The target was an excisionase family DNA binding protein from Amycolatopsis.

Target sequence: MRIATRAGRPAHYTISQAASMLGVGEPRIHRAIRLGTLRAERRNGRLVIPAPALIKLLGRPMVGGAG

Starting binder: SLAEIEAERAANRWLASALRKHRKVMRKVDKLKSLKDMEKAFNAFLKDVKKDLREAIRKYPLTEDQIALMEGFIDIQDAAFKYRVASQ

Co-folded model of the target and the binder:
């Protein structure tokens, strides 16, 4: 039996939740998964987004770098 | 129910506002030269959206899932900021 988190915060987000959090439509989330820029996992045949994947996507350094 | 619809709309409005504020602060952060100034600006953004979250919780019967998503947004953006500045 898995231990439930106390905060109730999700370790994974649905496609709909991820879209809402990023301010984009669901097709943009699906595209990012297809292109490999956003990691996804399957759970019970459904795609879900782990929280670390969102953190890394949003925290990526800017292209062109130092400037 | 009508209360559930209003709560969902309030959570969506909060998220849209928080996203807009995040875009503003990141444009400012991207022009700043010192980590200290970047952190000050970003911490002000965090304080602001946390205040808005407390007001939304007070005013609407938000579900645990809605609150968890809103709090998750804040945690993810904070962690993403830290990741971003550590990589520079």
């Amino acid at each position: 039996m898995r231990i439930a988190t106390r905060a109730g915060r999700p370790a994974h987000y649905t496609i709909s939740q991820a879209a809402s959090m990023l301010g984009v439509g669901e097709p943009r989330i699906h595209r990012a998964i297809r292109l490999g820029t956003l990691r996804a996992e399957r759970r019970n045949g459904r795609l879900v987004i782990p929280a670390p994947a969102l953190i890394k996507l949003l925290g990526r350094p800017m292209v062109g770098g130092a400037g | 129910s009508l209360a559930e619809i209003e709560a969902e709309r309030a959570a969506n409005r909060w998220l849209a506002s928080a996203l807009r504020k995040h875009r503003k602060v990141m444009r400012k952060v991207d022009k700043l030269k010192s980590l200290k100034d970047m952190e000050k600006a970003f911490n002000a953004f965090l304080k602001d959206v946390k205040k808005d979250l407390r007001e939304a919780i007070r005013k609407y019967p938000l579900t645990e899932d809605q609150i968890a998503l809103m709090e998750g947004f804040i945690d993810i953006q904070d962690a993403a900021f830290k990741y971003r500045v550590a990589s520079q």

All structures and binding effects described here came from computation rather than measurement.

The first mutant combined Leu69→Phe and Phe73→Met in the binder's third helix, and its predicted affinity was lower than that of the starting design. Both new residues made backbone hydrogen bonds to target Tyr13, but position 69 lost target Met21. The binder shifted, gaining contacts with target Arg6 and Arg9 while giving up packing on target Leu22 and Ile55, which may have been a poor trade.

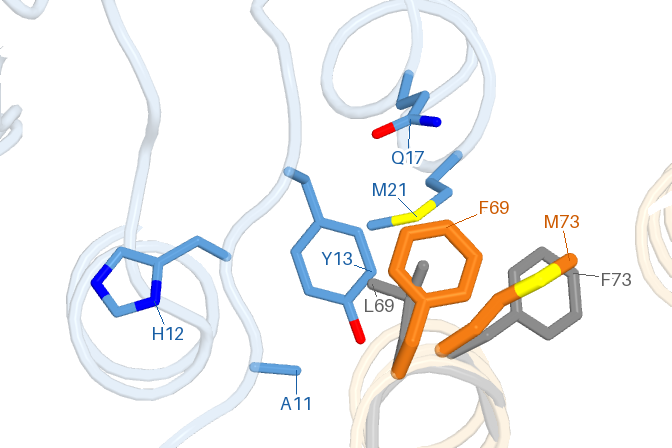
Leu69→Phe and Phe73→Met near target Tyr13, Gln17 and Met21, with the old binder overlaid on the new pose, old side chains gray, new ones orange and target residues blue. Only one of the repeated predictions is pictured each time, with dashes for its possible hydrogen bonds; only those that persist from model to model count as bonds in the text.

Leu69→Phe alone was expected to enhance affinity, and it became the running best. Like the leucine, the ring lay against target Tyr13, Gln17 and Met21, perhaps covering this largely nonpolar patch more fully. Binder Glu71 gained a salt bridge to target Arg6, although binder Leu19 lost its packing. The comparison pointed to Phe73→Met as the liability in the first mutant.

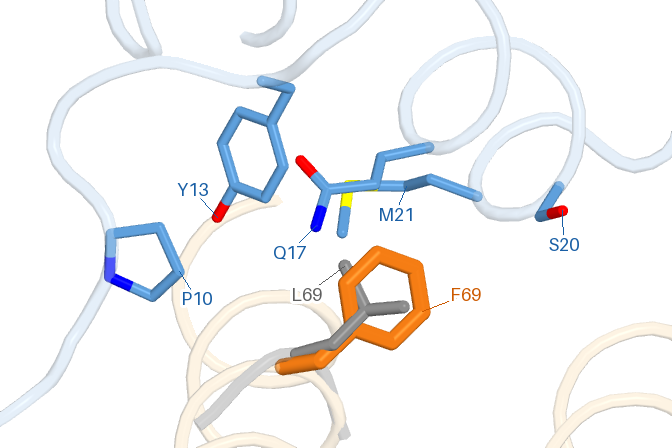
Leu69→Phe beside target Tyr13, Gln17 and Met21.

With Phe69→Met, predicted affinity decreased. Methionine reached the same target residues, but the salt bridge from binder Glu71 to target Arg6 disappeared. A flexible chain may have steadied this region less well than the ring.

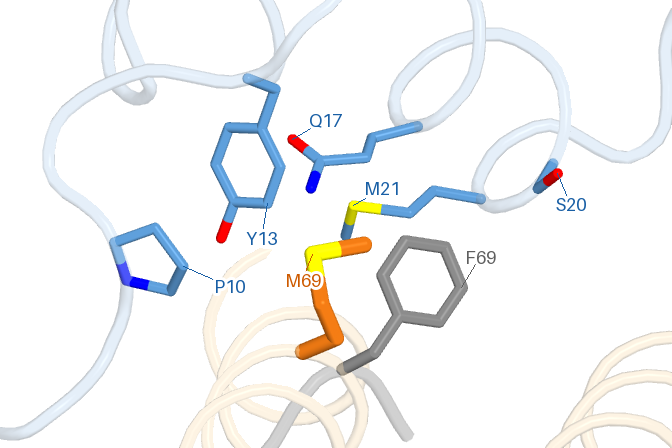
Phe69→Met beside target Tyr13, Gln17 and Met21.

A mutant carrying Ala68→Lys, Phe69→Tyr and Asp75→Glu was predicted to bind far more weakly. Lys68 rested on target Pro10, and Tyr69 added hydrogen bonds to the backbone of target Gln17 and Met21. Glu75 still touched target Arg9 but lacked the aspartate's salt bridge. That loss, or the cost of burying a hydroxyl, could have outweighed the new bonds.

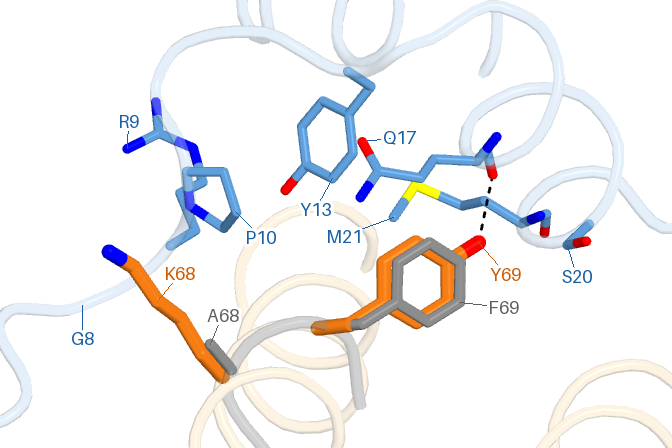
Phe69→Tyr and Ala68→Lys with target Pro10, Tyr13, Gln17 and Met21.

For Ile76→Tyr, Arg84→Tyr and Ser87→Val together, the predicted effect was strongly negative. Ile76 had nestled among target Tyr13, Met21, Leu54 and Ile55, while Arg84 met target Gly59 and Ser87 grazed target Pro61. The mutant could not be placed reliably, so crowding by the larger Tyr76 was only one possible explanation.

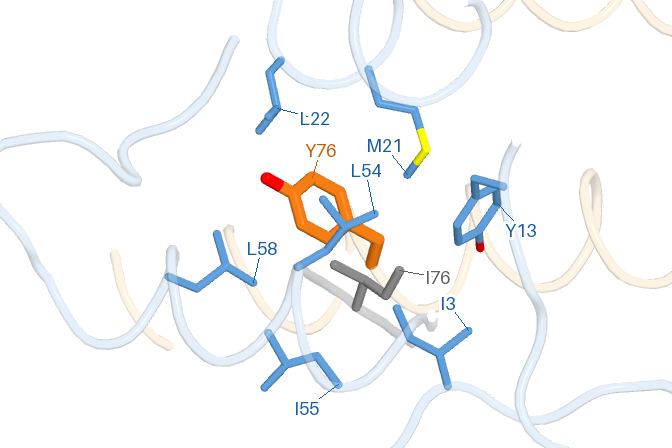
Ile76→Tyr among target Tyr13, Met21, Leu54 and Ile55.

Glu71→Ala, Gln77→Tyr and Ala79→Pro were expected to reduce affinity greatly. No dependable complex emerged. Alanine removed the charge that had paired with target Arg6, and tyrosine added bulk near target Met21 and Leu58. Proline, which cannot donate a helical backbone hydrogen bond, may have distorted the helix where Ala79 had met target Ile55.

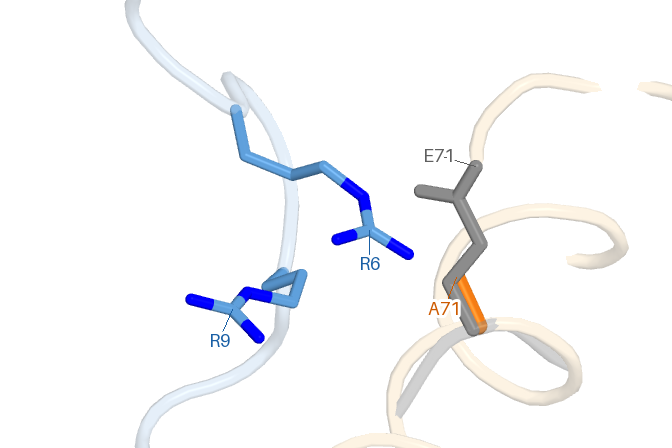
Glu71→Ala near target Arg6 and Arg9, with the mutant overlaid on the earlier pose.

Predicted affinity was also much lower with Gly72→Ile and Ile76→Pro, and the binding arrangement was uncertain. Gly72 had lightly touched target Tyr13 and Met21, possibly leaving little room for a branched side chain. Proline removed the extensive packing of Ile76 and risked bending the third helix.

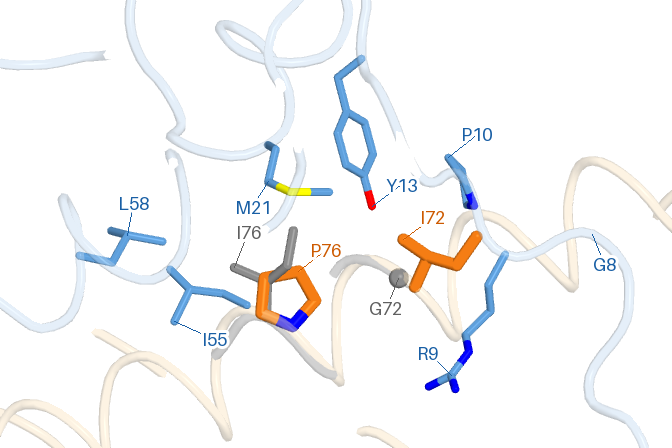
Ile76→Pro and Gly72→Ile near target Tyr13, Met21 and Ile55, with the mutant overlaid on the earlier pose.

Pairing Phe69→Ile with Ala80→Leu decreased predicted affinity sharply. Isoleucine replaced the ring beside target Tyr13, and leucine enlarged a small residue already touching target Ile55 and Leu58. Either could have spoiled the fit, but there was no trustworthy pose to show how.

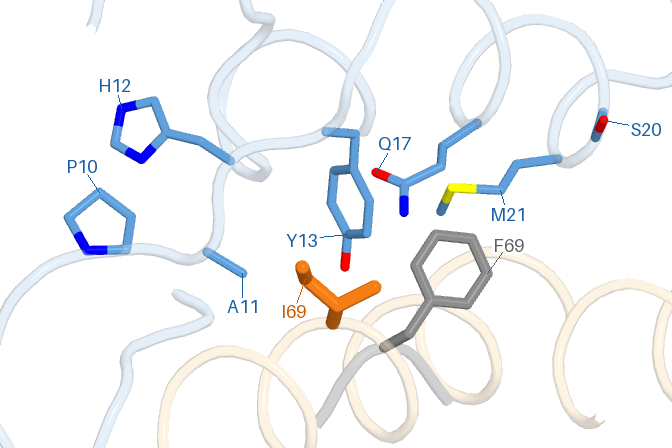
Phe69→Ile with target Tyr13, Gln17 and Met21.

The mutant with His22→Phe and Gly72→Ser was predicted to bind more tightly, and both mutations joined the running best. In the first helix, His22 had made no lasting contact, whereas Phe22 reached target Leu58. Ser72 packed against target Tyr13 and hydrogen-bonded to it. As the binder shifted, its Leu19 regained target Leu22, its Ile76 left target Met21 and reached target Arg9 and Ala51, and its Glu71 lost the salt bridge. Either mutation, or both, could have supplied the benefit.

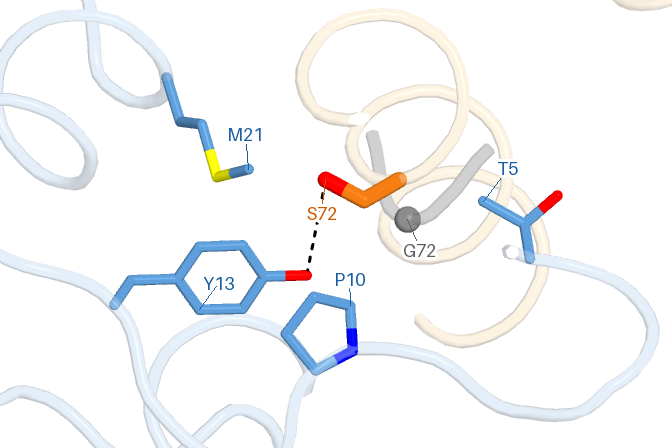
Gly72→Ser near target Pro10, Tyr13 and Met21.

Leu15→Phe, Glu71→Gln and Ile76→Thr had a large negative predicted effect. Positions 15 and 71 went from marginal contacts to none that persisted. In a shifted pose, Thr76 kept target Ile55 but exchanged target Arg9, Tyr13 and Ala51 for Met21 and Leu58, and binder Asp75 and Arg84 lost contacts too. A smaller, polar residue probably suited this hydrophobic site poorly, although it was not tested alone.

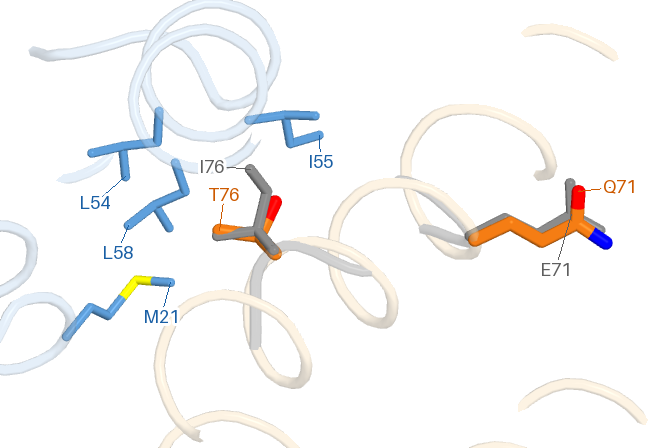
Ile76→Thr and Glu71→Gln with target Met21, Ile55 and Leu58, the old binder overlaid on the new pose.

Arg54→Gly, in the binder's second helix, was expected to reduce affinity severely. The arginine had no stable target contact and the mutant had no reliable pose, so contacts did not explain the result. Glycine favors helices poorly and may have destabilized the binder's fold.

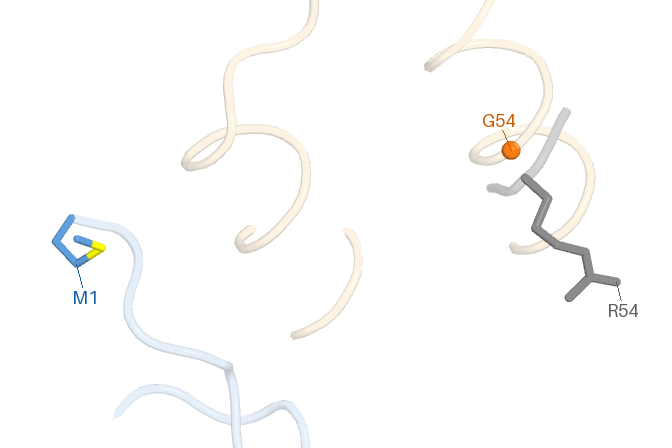
Arg54→Gly shown with target Met1.

With Arg84→Met, predicted affinity was far lower. Near the end of the third helix, the arginine had lain along target Gly59, Arg60 and Pro61, hydrogen-bonding to the backbone of Gly59 and Arg60. Methionine kept only the Gly59 packing, and a new contact between binder Asp30 and target Met62 did not compensate. This exposed backbone seemed to favor a long hydrogen-bond donor.

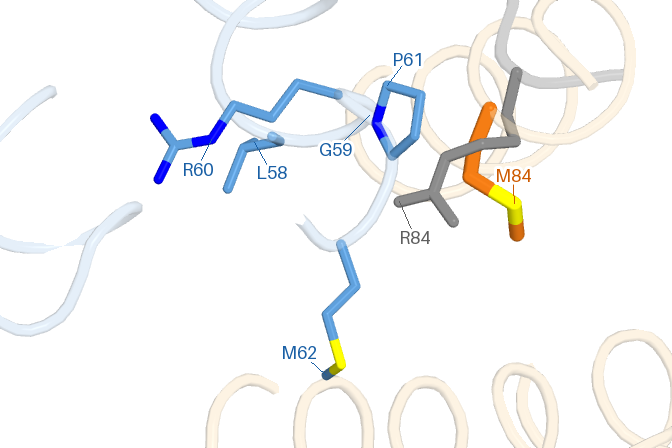
Arg84→Met beside target Gly59, Arg60 and Pro61.

Lys31→Arg, Phe73→Met and Gln77→Leu increased predicted affinity, and all were carried into the running best. Arg31 made no persistent target contact, Met73 touched target Met21 as the ring had, and Leu77 brushed target Leu58. Hydrogen bonds from binder Ser72 to target Tyr13 and from binder Arg84 to target Arg60 were lost, so the contacts offered no clear explanation. Phe73→Met had been unfavorable earlier; either its context now suited it or its companions offset its cost.

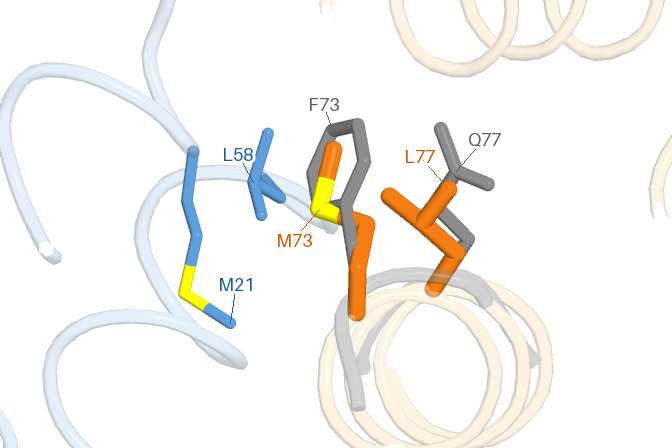
Phe73→Met and Gln77→Leu near target Met21 and Leu58.

The reversion Phe69→Leu left predicted affinity essentially unchanged, and the running best kept Phe69. Leucine held target Tyr13, Gln17 and Met21 but not Ser20, which binder Leu15 now touched, and binder Arg84 regained its bond to target Arg60. The ring's earlier advantage apparently depended on the surrounding design.

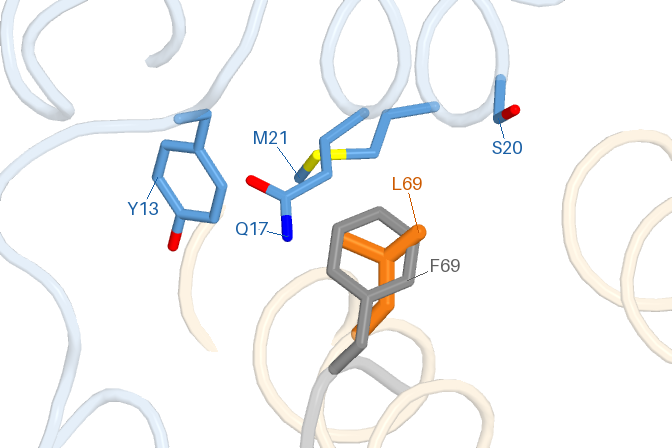
Phe69→Leu beside target Tyr13, Gln17, Ser20 and Met21.

The Leu19→Phe mutant was predicted to bind much more weakly. This first-helix position kept target Leu22 and added target Leu58, while binder Arg84 recovered its bond to target Arg60. These gains did not account for the outcome, though the ring might have crowded binder Phe22, which already lay against target Leu58.

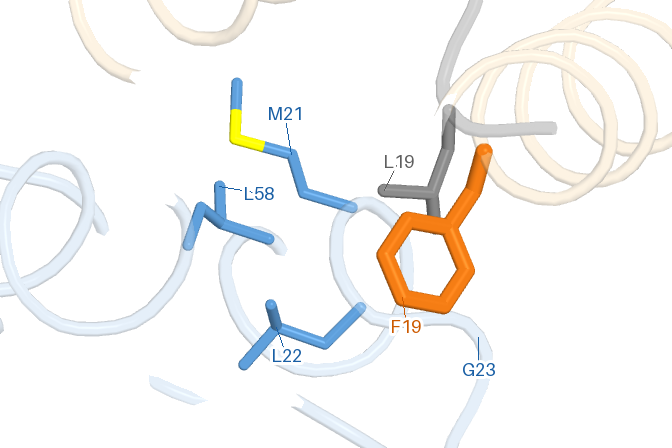
Leu19→Phe near target Leu22 and Leu58.

For Phe22→Met, Phe69→Trp and Ala80→Val, the predicted effect was strongly negative. The binder adopted a different pose, in which Met22 lost target Leu58 and Val80 touched target Leu22 as well as Leu58. Trp69 left target Gln17, Ser20 and Met21, instead packing against target Ala11 and Tyr13 with backbone hydrogen bonds to target His12 and Tyr13. Extra bulk at 69 or 80, or loss of the ring at 22, may have displaced the binder.

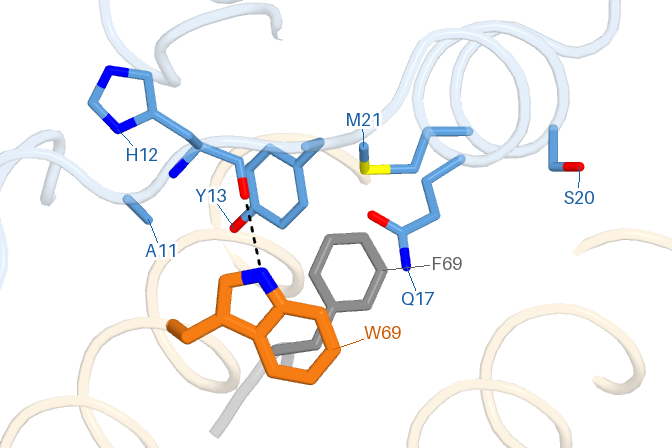
Phe69→Trp with target Ala11, His12, Tyr13 and Met21.

The best design overall carried His22→Phe, Lys31→Arg, Leu69→Phe, Gly72→Ser, Phe73→Met and Gln77→Leu. Its predicted affinity was far higher than that of the starting design, and its interface was modelled with confidence.

Final binder: SLAEIEAERAANRWLASALRKFRKVMRKVDRLKSLKDMEKAFNAFLKDVKKDLREAIRKYPLTEDQIAFMESMIDILDAAFKYRVASQ

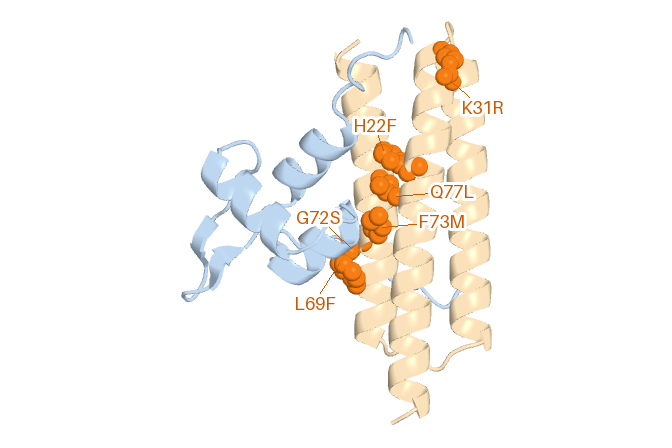
The final complex, with the target pale blue, the binder pale orange and side chains that differ from the start as orange spheres.

Against this target, the predictions favored a largely hydrophobic face on the binder's third helix. Phe69, or leucine in the later background, covered target Tyr13, Gln17 and Met21, with a small Ser72 against target Tyr13 and Met73 against target Met21. Ile76 sat centrally on target Tyr13, Ala51 and Ile55, while the compact Ala79 and Ala80 met target Ile55 and Leu58. Around this core, Asp75 lay against target Arg9, Tyr83 against target Lys56 and Gly59, and Arg84 against target Gly59 and Pro61. From the first helix, Leu19 and Phe22 supplied nonpolar packing on target Leu22 and Leu58, and Arg23 hydrogen-bonded to the backbone of target Leu22.

Single mutations argued against phenylalanine at binder position 19, methionine at 69 or 84, and glycine at 54, outside the interface. Prolines in the third helix, replacements for Ile76 and larger residues at 80 were also disfavored, though they were tested only in combinations. Overall, the predictions favored intact helices and side chains sized to their sites, and added contacts alone did not guarantee higher predicted affinity.